User: I'm looking at a bacterial enzyme and a small designed protein meant to bind it. The two sequences are below.
Target, ubiquinone biosynthesis O-methyltransferase: MASEMNTKDASPRPTSIDPGEIEKFRAMAAEWWDPNGKFRPLHKFNPTRLAFIRDEIISHFGLETASRHPLQGLRVLDIGCGGGLVSEPMARMGASMTSVDAGEANIKTAMTHAEENGIKIDYRVGAVEGLIEAGEAPFDVVLNLEVVEHVANPEQFLKDTASLVRPGGLMILATINRTPKAFALAVVAAEYVLGWLPRGTHEFDKFVRPREMERALASGGMDVAHWQGVTYNPLADKWSLTQDVAVNYLCVATRPG
Starting binder, 85 residues: MSDRRFNVGGVDMSRRQFVFVLIQIILRVFERNDDDDDEEEEEREIRRIARLLRAFRRGGITFAEFMRLVGIDQSDFDEILALLQ

Here is the predicted structure of the unmutated complex.
Amino acid sequence: MASEMNTKDASPRPTSIDPGEIEKFRAMAAEWWDPNGKFRPLHKFNPTRLAFIRDEIISHFGLETASRHPLQGLRVLDIGCGGGLVSEPMARMGASMTSVDAGEANIKTAMTHAEENGIKIDYRVGAVEGLIEAGEAPFDVVLNLEVVEHVANPEQFLKDTASLVRPGGLMILATINRTPKAFALAVVAAEYVLGWLPRGTHEFDKFVRPREMERALASGGMDVAHWQGVTYNPLADKWSLTQDVAVNYLCVATRPG
Amino acid sequence: MSDRRFNVGGVDMSRRQFVFVLIQIILRVFERNDDDDDEEEEEREIRRIARLLRAFRRGGITFAEFMRLVGIDQSDFDEILALLQ
């Protein structure tokens, strides 16, 4: 059975944007990329997150820190890429980016923005299962950022994404812990600020403890190298790294060579 | 800024202040039950608190009843209120 057959998924690559819809996706791109708009929290977090990701990749592969394109030659996967807020900076650092998101509108938005800025990224609509079924070659780096708390089966998802990391490669994950502190800060604030009916316990049940993440990654052949907490200072309006993993945290995992 | 005011334990406060107070109440409850080895008990307690918060929001219990049911007495509440200043 030839791989060019459209037998599975039937998910098209969103490289062909309808000319009649270009202005729609430009407007969505403007919303995603407005640092003071709806996605402001991501924009405030992104410099901290990207610096951590960059430094971990450089350290792991022994790369030159002074290079203008320090990630040149690396194949990087961005899972749940949204509007491209991580994928574009990674590509600017030289990474060969493949970026997937289940939302077709998100991908078309990200493609529109990347094209307007002259950035080449392999954007795909779908889930990681589609990449695996297609026989995608493993990546040097897999970015698994703020996704695991949204999937139906976190353990299987982590195993699947681990399979996309090449021997000697790296995965960097970000998510939220399942603790009372995380409940208080994330769930209670959301209920009373947003006024939603109580789905907060449902969302809390999907938060992921480091032990659970480590176990699932180990079952996929990956070793956790270290954990990194993240905190937000509302007075400075700044995200920073911390020793406390009780709320938001990053995880660095490696696949033995 | 919300114009809505909350009268809580005889104290008038903004929505932001009320959210802060709720967060502090929850953190205080778990400080008392500091058993790091019993994650299942912790999660059960979180679900219980979530149900009590829902009952309070819907008018099924008063704020005073909520505090009593989670184990926050007047002394605890006064300490939390002092943090608003």
């Amino acid at each position: 059975m030839a791989s060019e057959m459209n037998t599975k998924d039937a998910s098209p690559r969103p490289t062909s944007i309808d000319p009649g819809e270009i202005e729609k996706f430009r407007a969505m791109a403007a919303e995603w990329w407005d640092p003071n708009g709806k996605f402001r929290p991501l924009h405030k977090f992104n410099p901290t997150r990207l610096a951590f990701i960059r430094d971990e990749i450089i350290s792991h592969f022994g790369l030159e820190t002074a290079s203008r394109h320090p990630l040149q030659g690396l194949r990087v996967l961005d899972i749940g890429c949204g509007g491209g807020l991580v994928s574009e900076p990674m590509a600017r650092m030289g990474a060969s980016m493949t970026s997937v998101d289940a939302g077709e509108a998100n991908i078309k938005t990200a493609m529109t923005h990347a094209e307007e800025n002259g950035i080449k990224i392999d954007y795909r609509v779908g889930a990681v299962e589609g990449l695996i079924e297609a026989g995608e070659a493993p990546f040097d780096v897999v970015l698994n950022l703020e996704v695991v708390e949204h999937v139906a089966n976190p353990e299987q998802f982590l195993k699947d994404t681990a399979s996309l990391v090449r021997p000697g490669g790296l995965m960097i994950l970000a998510t939220i812990n399942r603790t009372p502190k995380a409940f208080a800060l994330a769930v209670v604030a959301a209920e009373y600020v947003l006024g939603w009916l109580p789905r907060g316990t449902h969302e809390f049940d999907k938060f992921v403890r480091p032990r659970e993440m480590e176990r699932a990654l180990a079952s996929g052949g990956m070793d956790v190298a270290h954990w990194q907490g993240v905190t937000y200072n509302p007075l400075a309006d700044k995200w920073s790294l911390t020793q406390d993993v009780a709320v938001n945290y990053l995880c660095v995992a490696t696949r033995p060579g | 800024m919300s114009d809505r005011r909350f009268n809580v334990g005889g104290v008038d406060m903004s929505r932001r202040q009320f959210v802060f107070v709720l967060i502090q109440i929850i953190l205080r409850v778990f400080e008392r039950n500091d058993d790091d080895d019993d994650e299942e008990e912790e999660e059960r307690e979180i679900r219980r608190i979530a149900r009590l918060l829902r009952a309070f929001r819907r008018g099924g219990i008063t704020f005073a009843e909520f505090m009593r049911l989670v184990g926050i007495d007047q002394s605890d509440f006064d300490e939390i209120l002092a943090l608003l200043q």
Where does the binder sit?

Reply: It lays its first two helices against a mostly greasy helical patch of the target, an enzyme that adds methyl groups during ubiquinone synthesis. From the binder's helix 1, V19, L22, I23, I26, L27 and F30 run along the target's Y192, A189, V188, L185, A184, F183, K181 and P180. From helix 2, I46 and A50 reach the target's F183, while E39, E43, R47 and R57 pair with target residues of opposite charge: R209 and R211, R178 and R209, D205, and E191. The structures are computed models, and whether a replacement helps, hurts or changes nothing is also a computed judgement, not a measurement.

User: Take V to A at position 19 together with A to H at position 50. In the starting design, V19 touches the target's A189 and Y192, and A50 touches F183. Would this pair make the binder better?

Reply: Probably, yes; it is predicted to bind better, so both replacements are carried forward. A19 now meets the target's A189, V193 and L194. H50 keeps F183, adds Y192 and forms a hydrogen bond with it. Nearby, the binder's R15, F18 and F20 gain contacts with L194, V193 and P234. A likely reason is that a smaller residue at 19 allows a closer fit while H50 adds a polar link, but the pair was tried together, so neither can take the credit alone.

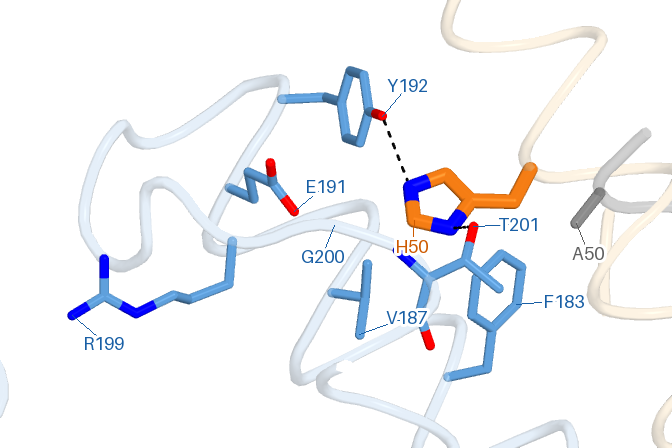
Position 50 with A (gray) replaced by H (orange), near the target's F183, Y192 and R199 (blue). Each close-up shows one of several predicted models, with close polar atoms joined by dashes; the description keeps to bonds found in a majority of the models.

User: Next, A to H at position 19 with L to I at position 84. A19 touches the target's A189, V193 and L194; L84, in helix 4, touches L235. Is this variant a poorer binder of the target than the running best?

Reply: Yes, a poorer binder by prediction, so the running best stays. H19 turns to the target's V188 and Y192, and I84 still meets L235. The binder's R15 loses its hydrogen bond to the backbone of V193 and its contacts with V193 and L194. New polar contacts elsewhere, including a salt bridge from R57 to the target's E191, don't make up for it. The larger H19 may be displacing R15, though the two replacements aren't separated.

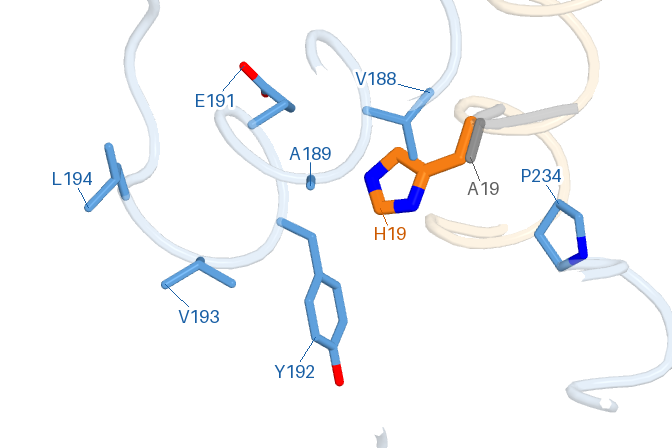
Position 19 with A replaced by H, near the target's V188, Y192, V193 and L194.

User: What about A to N at position 19 with I to V at position 46? I46 sits among the target's P180, F183 and F204. Does this variant hold on to the target more tightly?

Reply: Seemingly not; its predicted grip loosens, and neither replacement is kept. N19 reaches only the target's V188, and V46 keeps F183 and F204 but loses P180. R15 again gives up its contacts with V193 and L194. A polar side chain at 19 and a shorter one at 46 could each cost something, and this variant can't say which matters more.

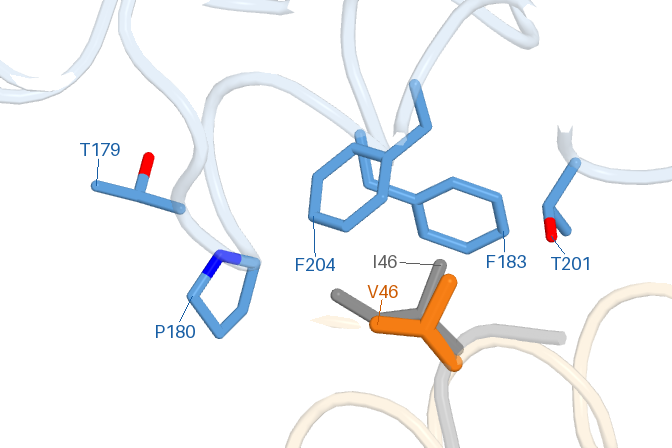
Position 46 with I replaced by V, near the target's P180, F183 and F204.

User: Then position 46 by itself, I to N, in that same setting of P180, F183 and F204. Would it make the binder better?

Reply: Probably not; it looks far worse, and the running best stands. The model no longer places the binder with any confidence, so there are no new contacts to read. The likely reason is polarity: N puts an amide where I offered a greasy side chain to greasy neighbours.

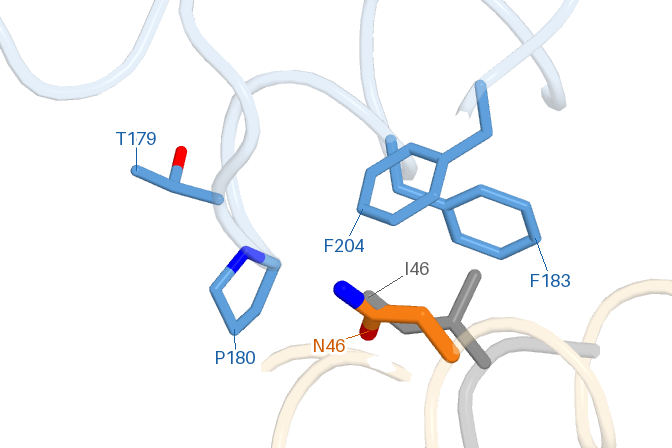
Position 46 with I replaced by N, near the target's P180, F183 and F204.

User: Back to position 19, now A to Y alone. A19 still touches the target's A189, V193 and L194. Is the A19Y variant a poorer binder than the running best?

Reply: Yes, a poorer binder, according to the prediction, and A19 stays. The binder shifts on the target. Y19 meets V188, E191 and Y192, and I23 gains V188, but R15 loses its hydrogen bond to the backbone of V193 along with its contacts there and at L194. Size is the probable problem, since Y is much bulkier than A.

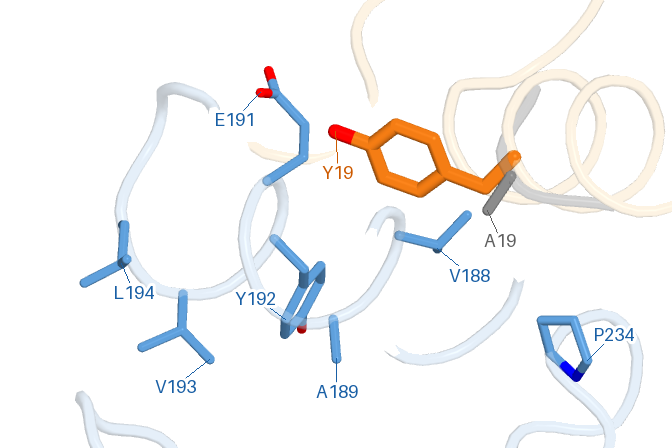
Position 19 with A replaced by Y, near the target's V188, E191, Y192 and V193.

User: Now I to L at position 26, in the middle of helix 1. I26 touches the target's F183, A184 and V188. Does the variant hold on more tightly?

Reply: Seemingly not; its grip is expected to loosen, so I26 remains. L26 keeps A184 and V188 but loses F183, which F30 now touches instead. A19 also loses A189, and I23 loses P234. Both side chains are greasy and equal in size, so the difference probably lies in their shape.

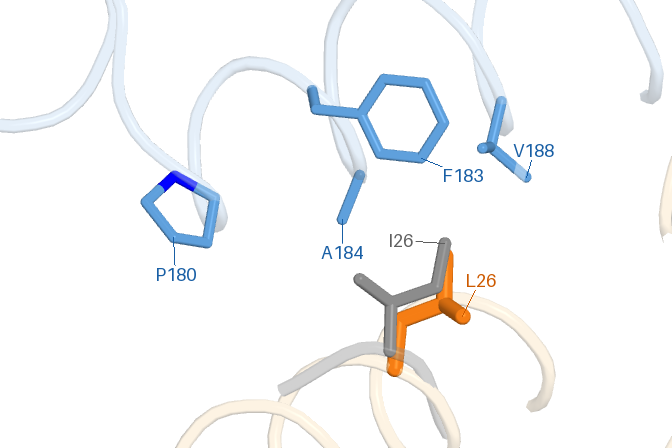
Position 26 with I replaced by L, near the target's F183, A184 and V188.

User: Next is R to F at position 57, towards the end of helix 2. In the running best, R57 rests against the target's Y192. Would the replacement make the binder better?

Reply: Probably, yes; tighter binding is predicted, and F57 joins the running best. F57 keeps Y192 and adds the target's R199, while L53 moves from Y192 to F183. An aromatic ring plausibly suits a place beside the aromatic Y192 better than a charged chain does.

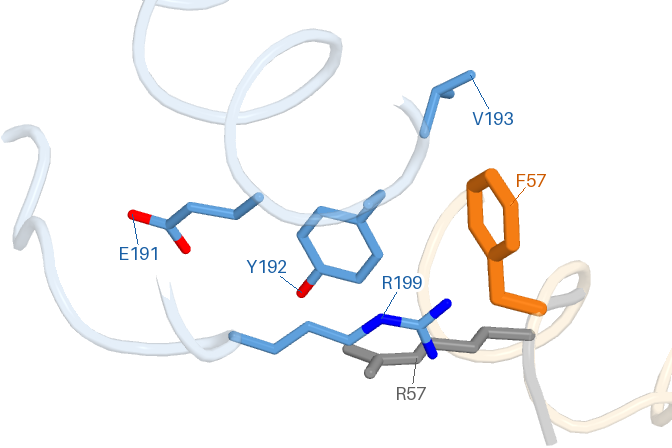
Position 57 with R replaced by F, near the target's Y192 and R199.

User: At the far end of helix 1, F30 touches the target's P180. With F to V at position 30, is the variant a poorer binder than the running best?

Reply: No, an equivalent binder as far as the prediction can tell, and F30 is kept. V30 still meets P180, and L27 now touches it too. The smaller side chain seems to be enough here, perhaps because it is still greasy.

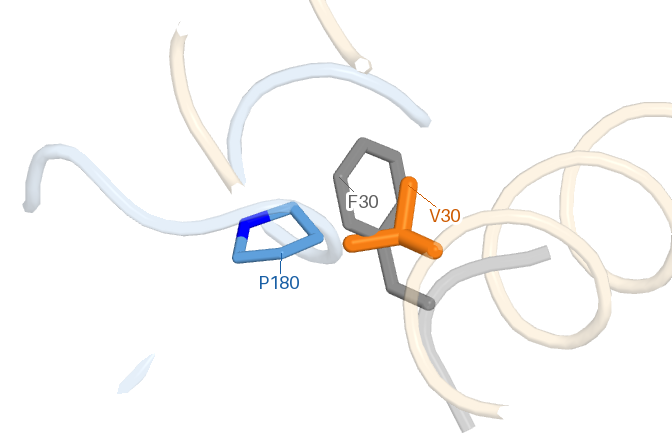
Position 30 with F replaced by V, near the target's P180.

User: And F to Y at the same position, facing the same P180? Does that variant hold on more tightly?

Reply: Seemingly not; the modelled grip loosens, and F30 stays. Y30 touches P180 just as F30 did, so the contacts don't explain the loss. The added hydroxyl, a polar group, may be unwelcome in this spot.

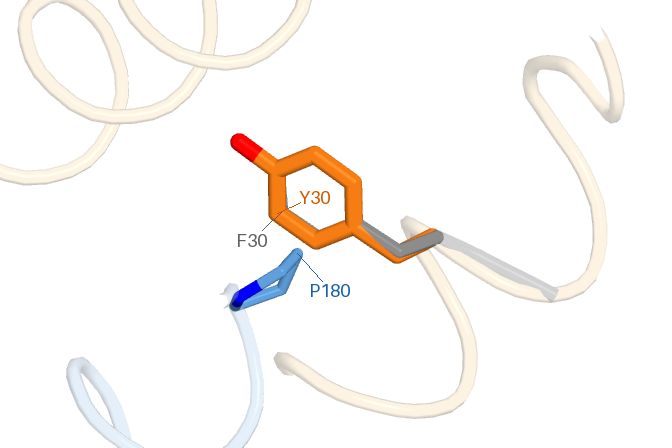
Position 30 with F replaced by Y, near the target's P180.

User: Now A to D at position 19 with F to I at position 30. A19 touches A189, V193 and L194 on the target, and F30 touches P180. Would the pair make the binder better?

Reply: Probably not; it looks far worse, and neither replacement is carried forward. The binder shifts. D19 keeps only V193, while I30 still meets P180. R15 loses V193 and L194, and R16 loses its hydrogen bond to the backbone of P234. Gains by I23, E43 and R47 don't rescue it. A charge among greasy residues is the likelier culprit, since V at position 30 did no harm, but I30 was never tried alone.

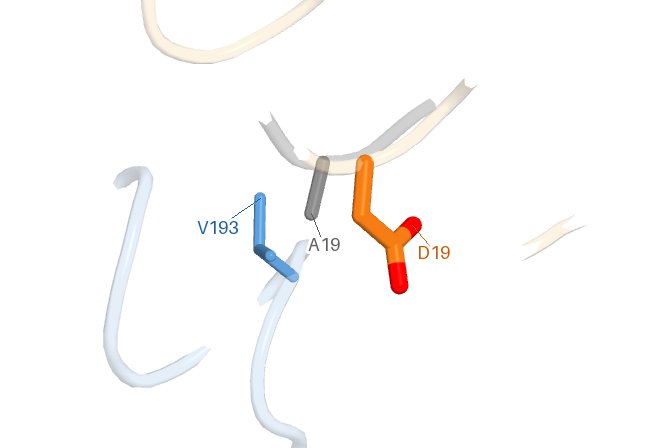
Position 19 with A replaced by D, near the target's V193, with the old binder laid onto the new pose.

User: Another pair: A to Y at position 19 with L to D at position 27. L27 lies against the target's K181. Is this variant a poorer binder than the running best?

Reply: Yes, a far poorer binder by prediction, and the running best is unchanged. Y19 touches L185, A189, L194, Y232 and P234, yet R15 loses its hydrogen bond to the backbone of V193, and I23 loses A184 and A189. D27 has little contact with K181 despite their opposite charges. Y19 alone was already predicted to hurt, and losing a greasy residue at 27 may add to that, though L27D wasn't isolated.

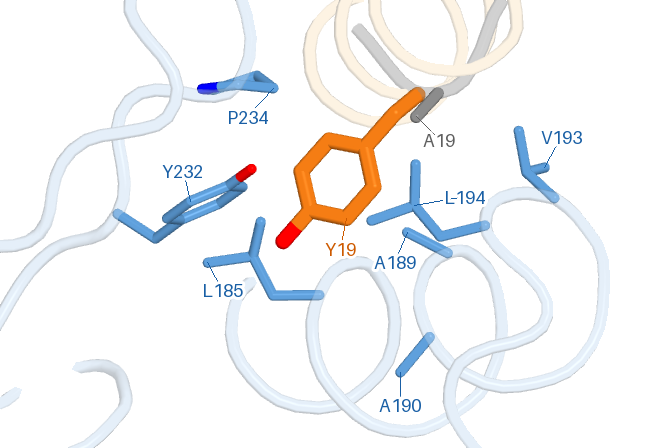
Position 19 with A replaced by Y, near the target's L185, A189, L194, Y232 and P234.

User: What about S to P at position 2, in the loose start of the chain, where S2 has no lasting contact with the target? Does the variant hold on more tightly?

Reply: Seemingly not; its predicted grip stays similar, and S2 is kept. P2 finds no lasting contact either, which fits a position away from the interface.

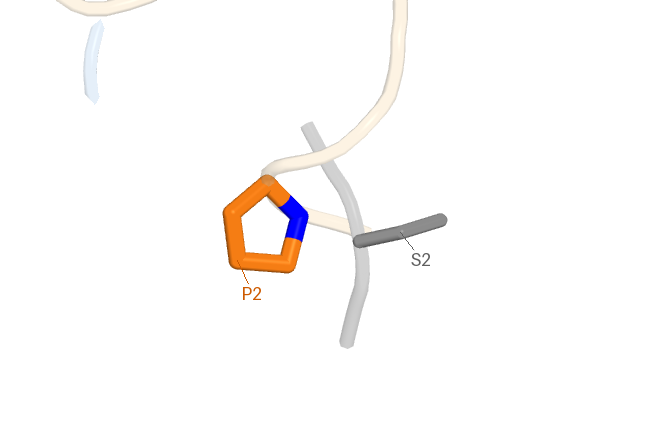
Position 2 with S replaced by P, with no target residue close enough to be drawn.

User: Then E to R at position 39, at the start of helix 2. E39 forms salt bridges with the target's R209 and R211. Would reversing the charge make the binder better?

Reply: Probably not; it looks unchanged in the prediction, and E39 stays. R39 still touches R209, but now as one positive charge near another. That is surprising on charge alone, and the contacts don't explain it. Perhaps these salt bridges contribute little overall.

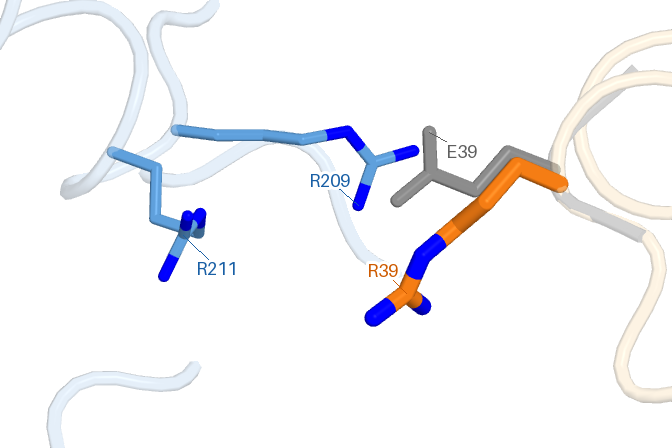
Position 39 with E replaced by R, near the target's R209 and R211.

User: Last, L to I at position 53, in helix 2 between H50 and F57. L53 touches the target's F183 and V188. Is the L53I variant a poorer binder than the running best?

Reply: No, it is a better binder by prediction, and I53 is carried forward. I53 keeps V188 and trades F183 for Y192, while A19 loses A189. The count of contacts doesn't explain the gain; the different shape of the side chain may simply fit better.

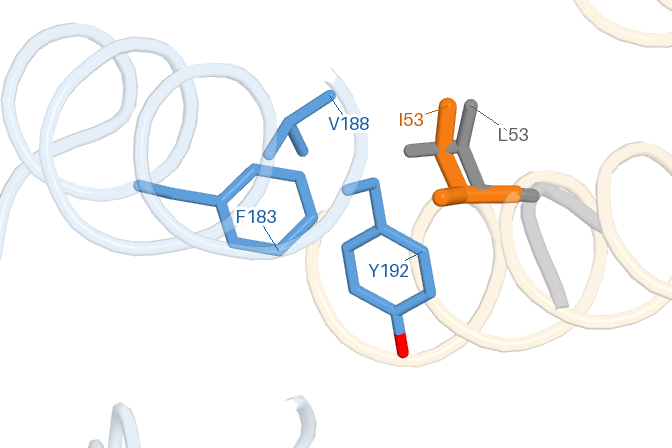
Position 53 with L replaced by I, near the target's F183, V188 and Y192.

User: So which design ends up as the best?

Reply: The L53I variant, which carries V19A, A50H, R57F and L53I. It is predicted to bind far better than the starting design.
Final binder: MSDRRFNVGGVDMSRRQFAFVLIQIILRVFERNDDDDDEEEEEREIRRIHRLIRAFFRGGITFAEFMRLVGIDQSDFDEILALLQ

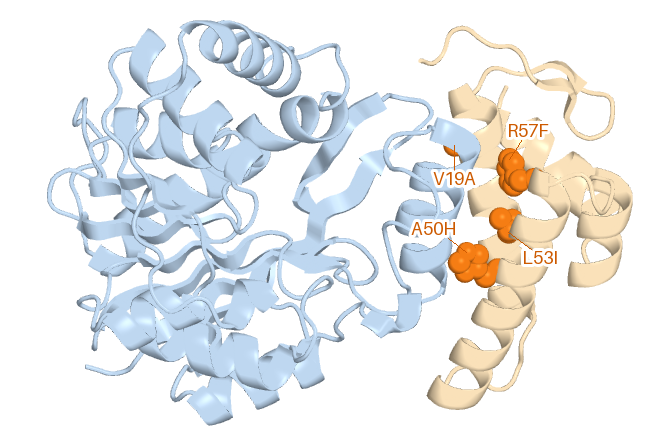
The whole final complex, with the target in pale blue, the binder in pale orange and the side chains that differ from the start as orange spheres.

User: What does this target want from a binder, then?

Reply: The predictions favor a greasy face on helix 1 and helix 2, set against the target's stretch from P180 to L194. Position 46 needs a greasy side chain such as I, because N there is predicted to be ruinous; V is unsettled, having been tried only alongside A19N. Position 26 favors I over L, and position 53 does too. Position 30 accepts F or V but not Y, and L27 is best left greasy, though D was tried there only with A19Y.

Position 19 favors a small A. Y alone is predicted to hurt, and H, N and D all appear in losing pairs. In each of those variants the binder's R15 loses contacts around the target's V193, so crowding or charge at 19 is worth avoiding. Near the target's Y192, F suits position 57 better than R, and H at 50 looks useful, though it arrived together with V19A.

Charge matters less evenly. The final model pairs R16 with the target's D237, R47 with D205, and E43 with R178 and R209; these are sensible to keep, but none was tested. E39 can apparently become R at no predicted cost, and position 2 seems free to vary.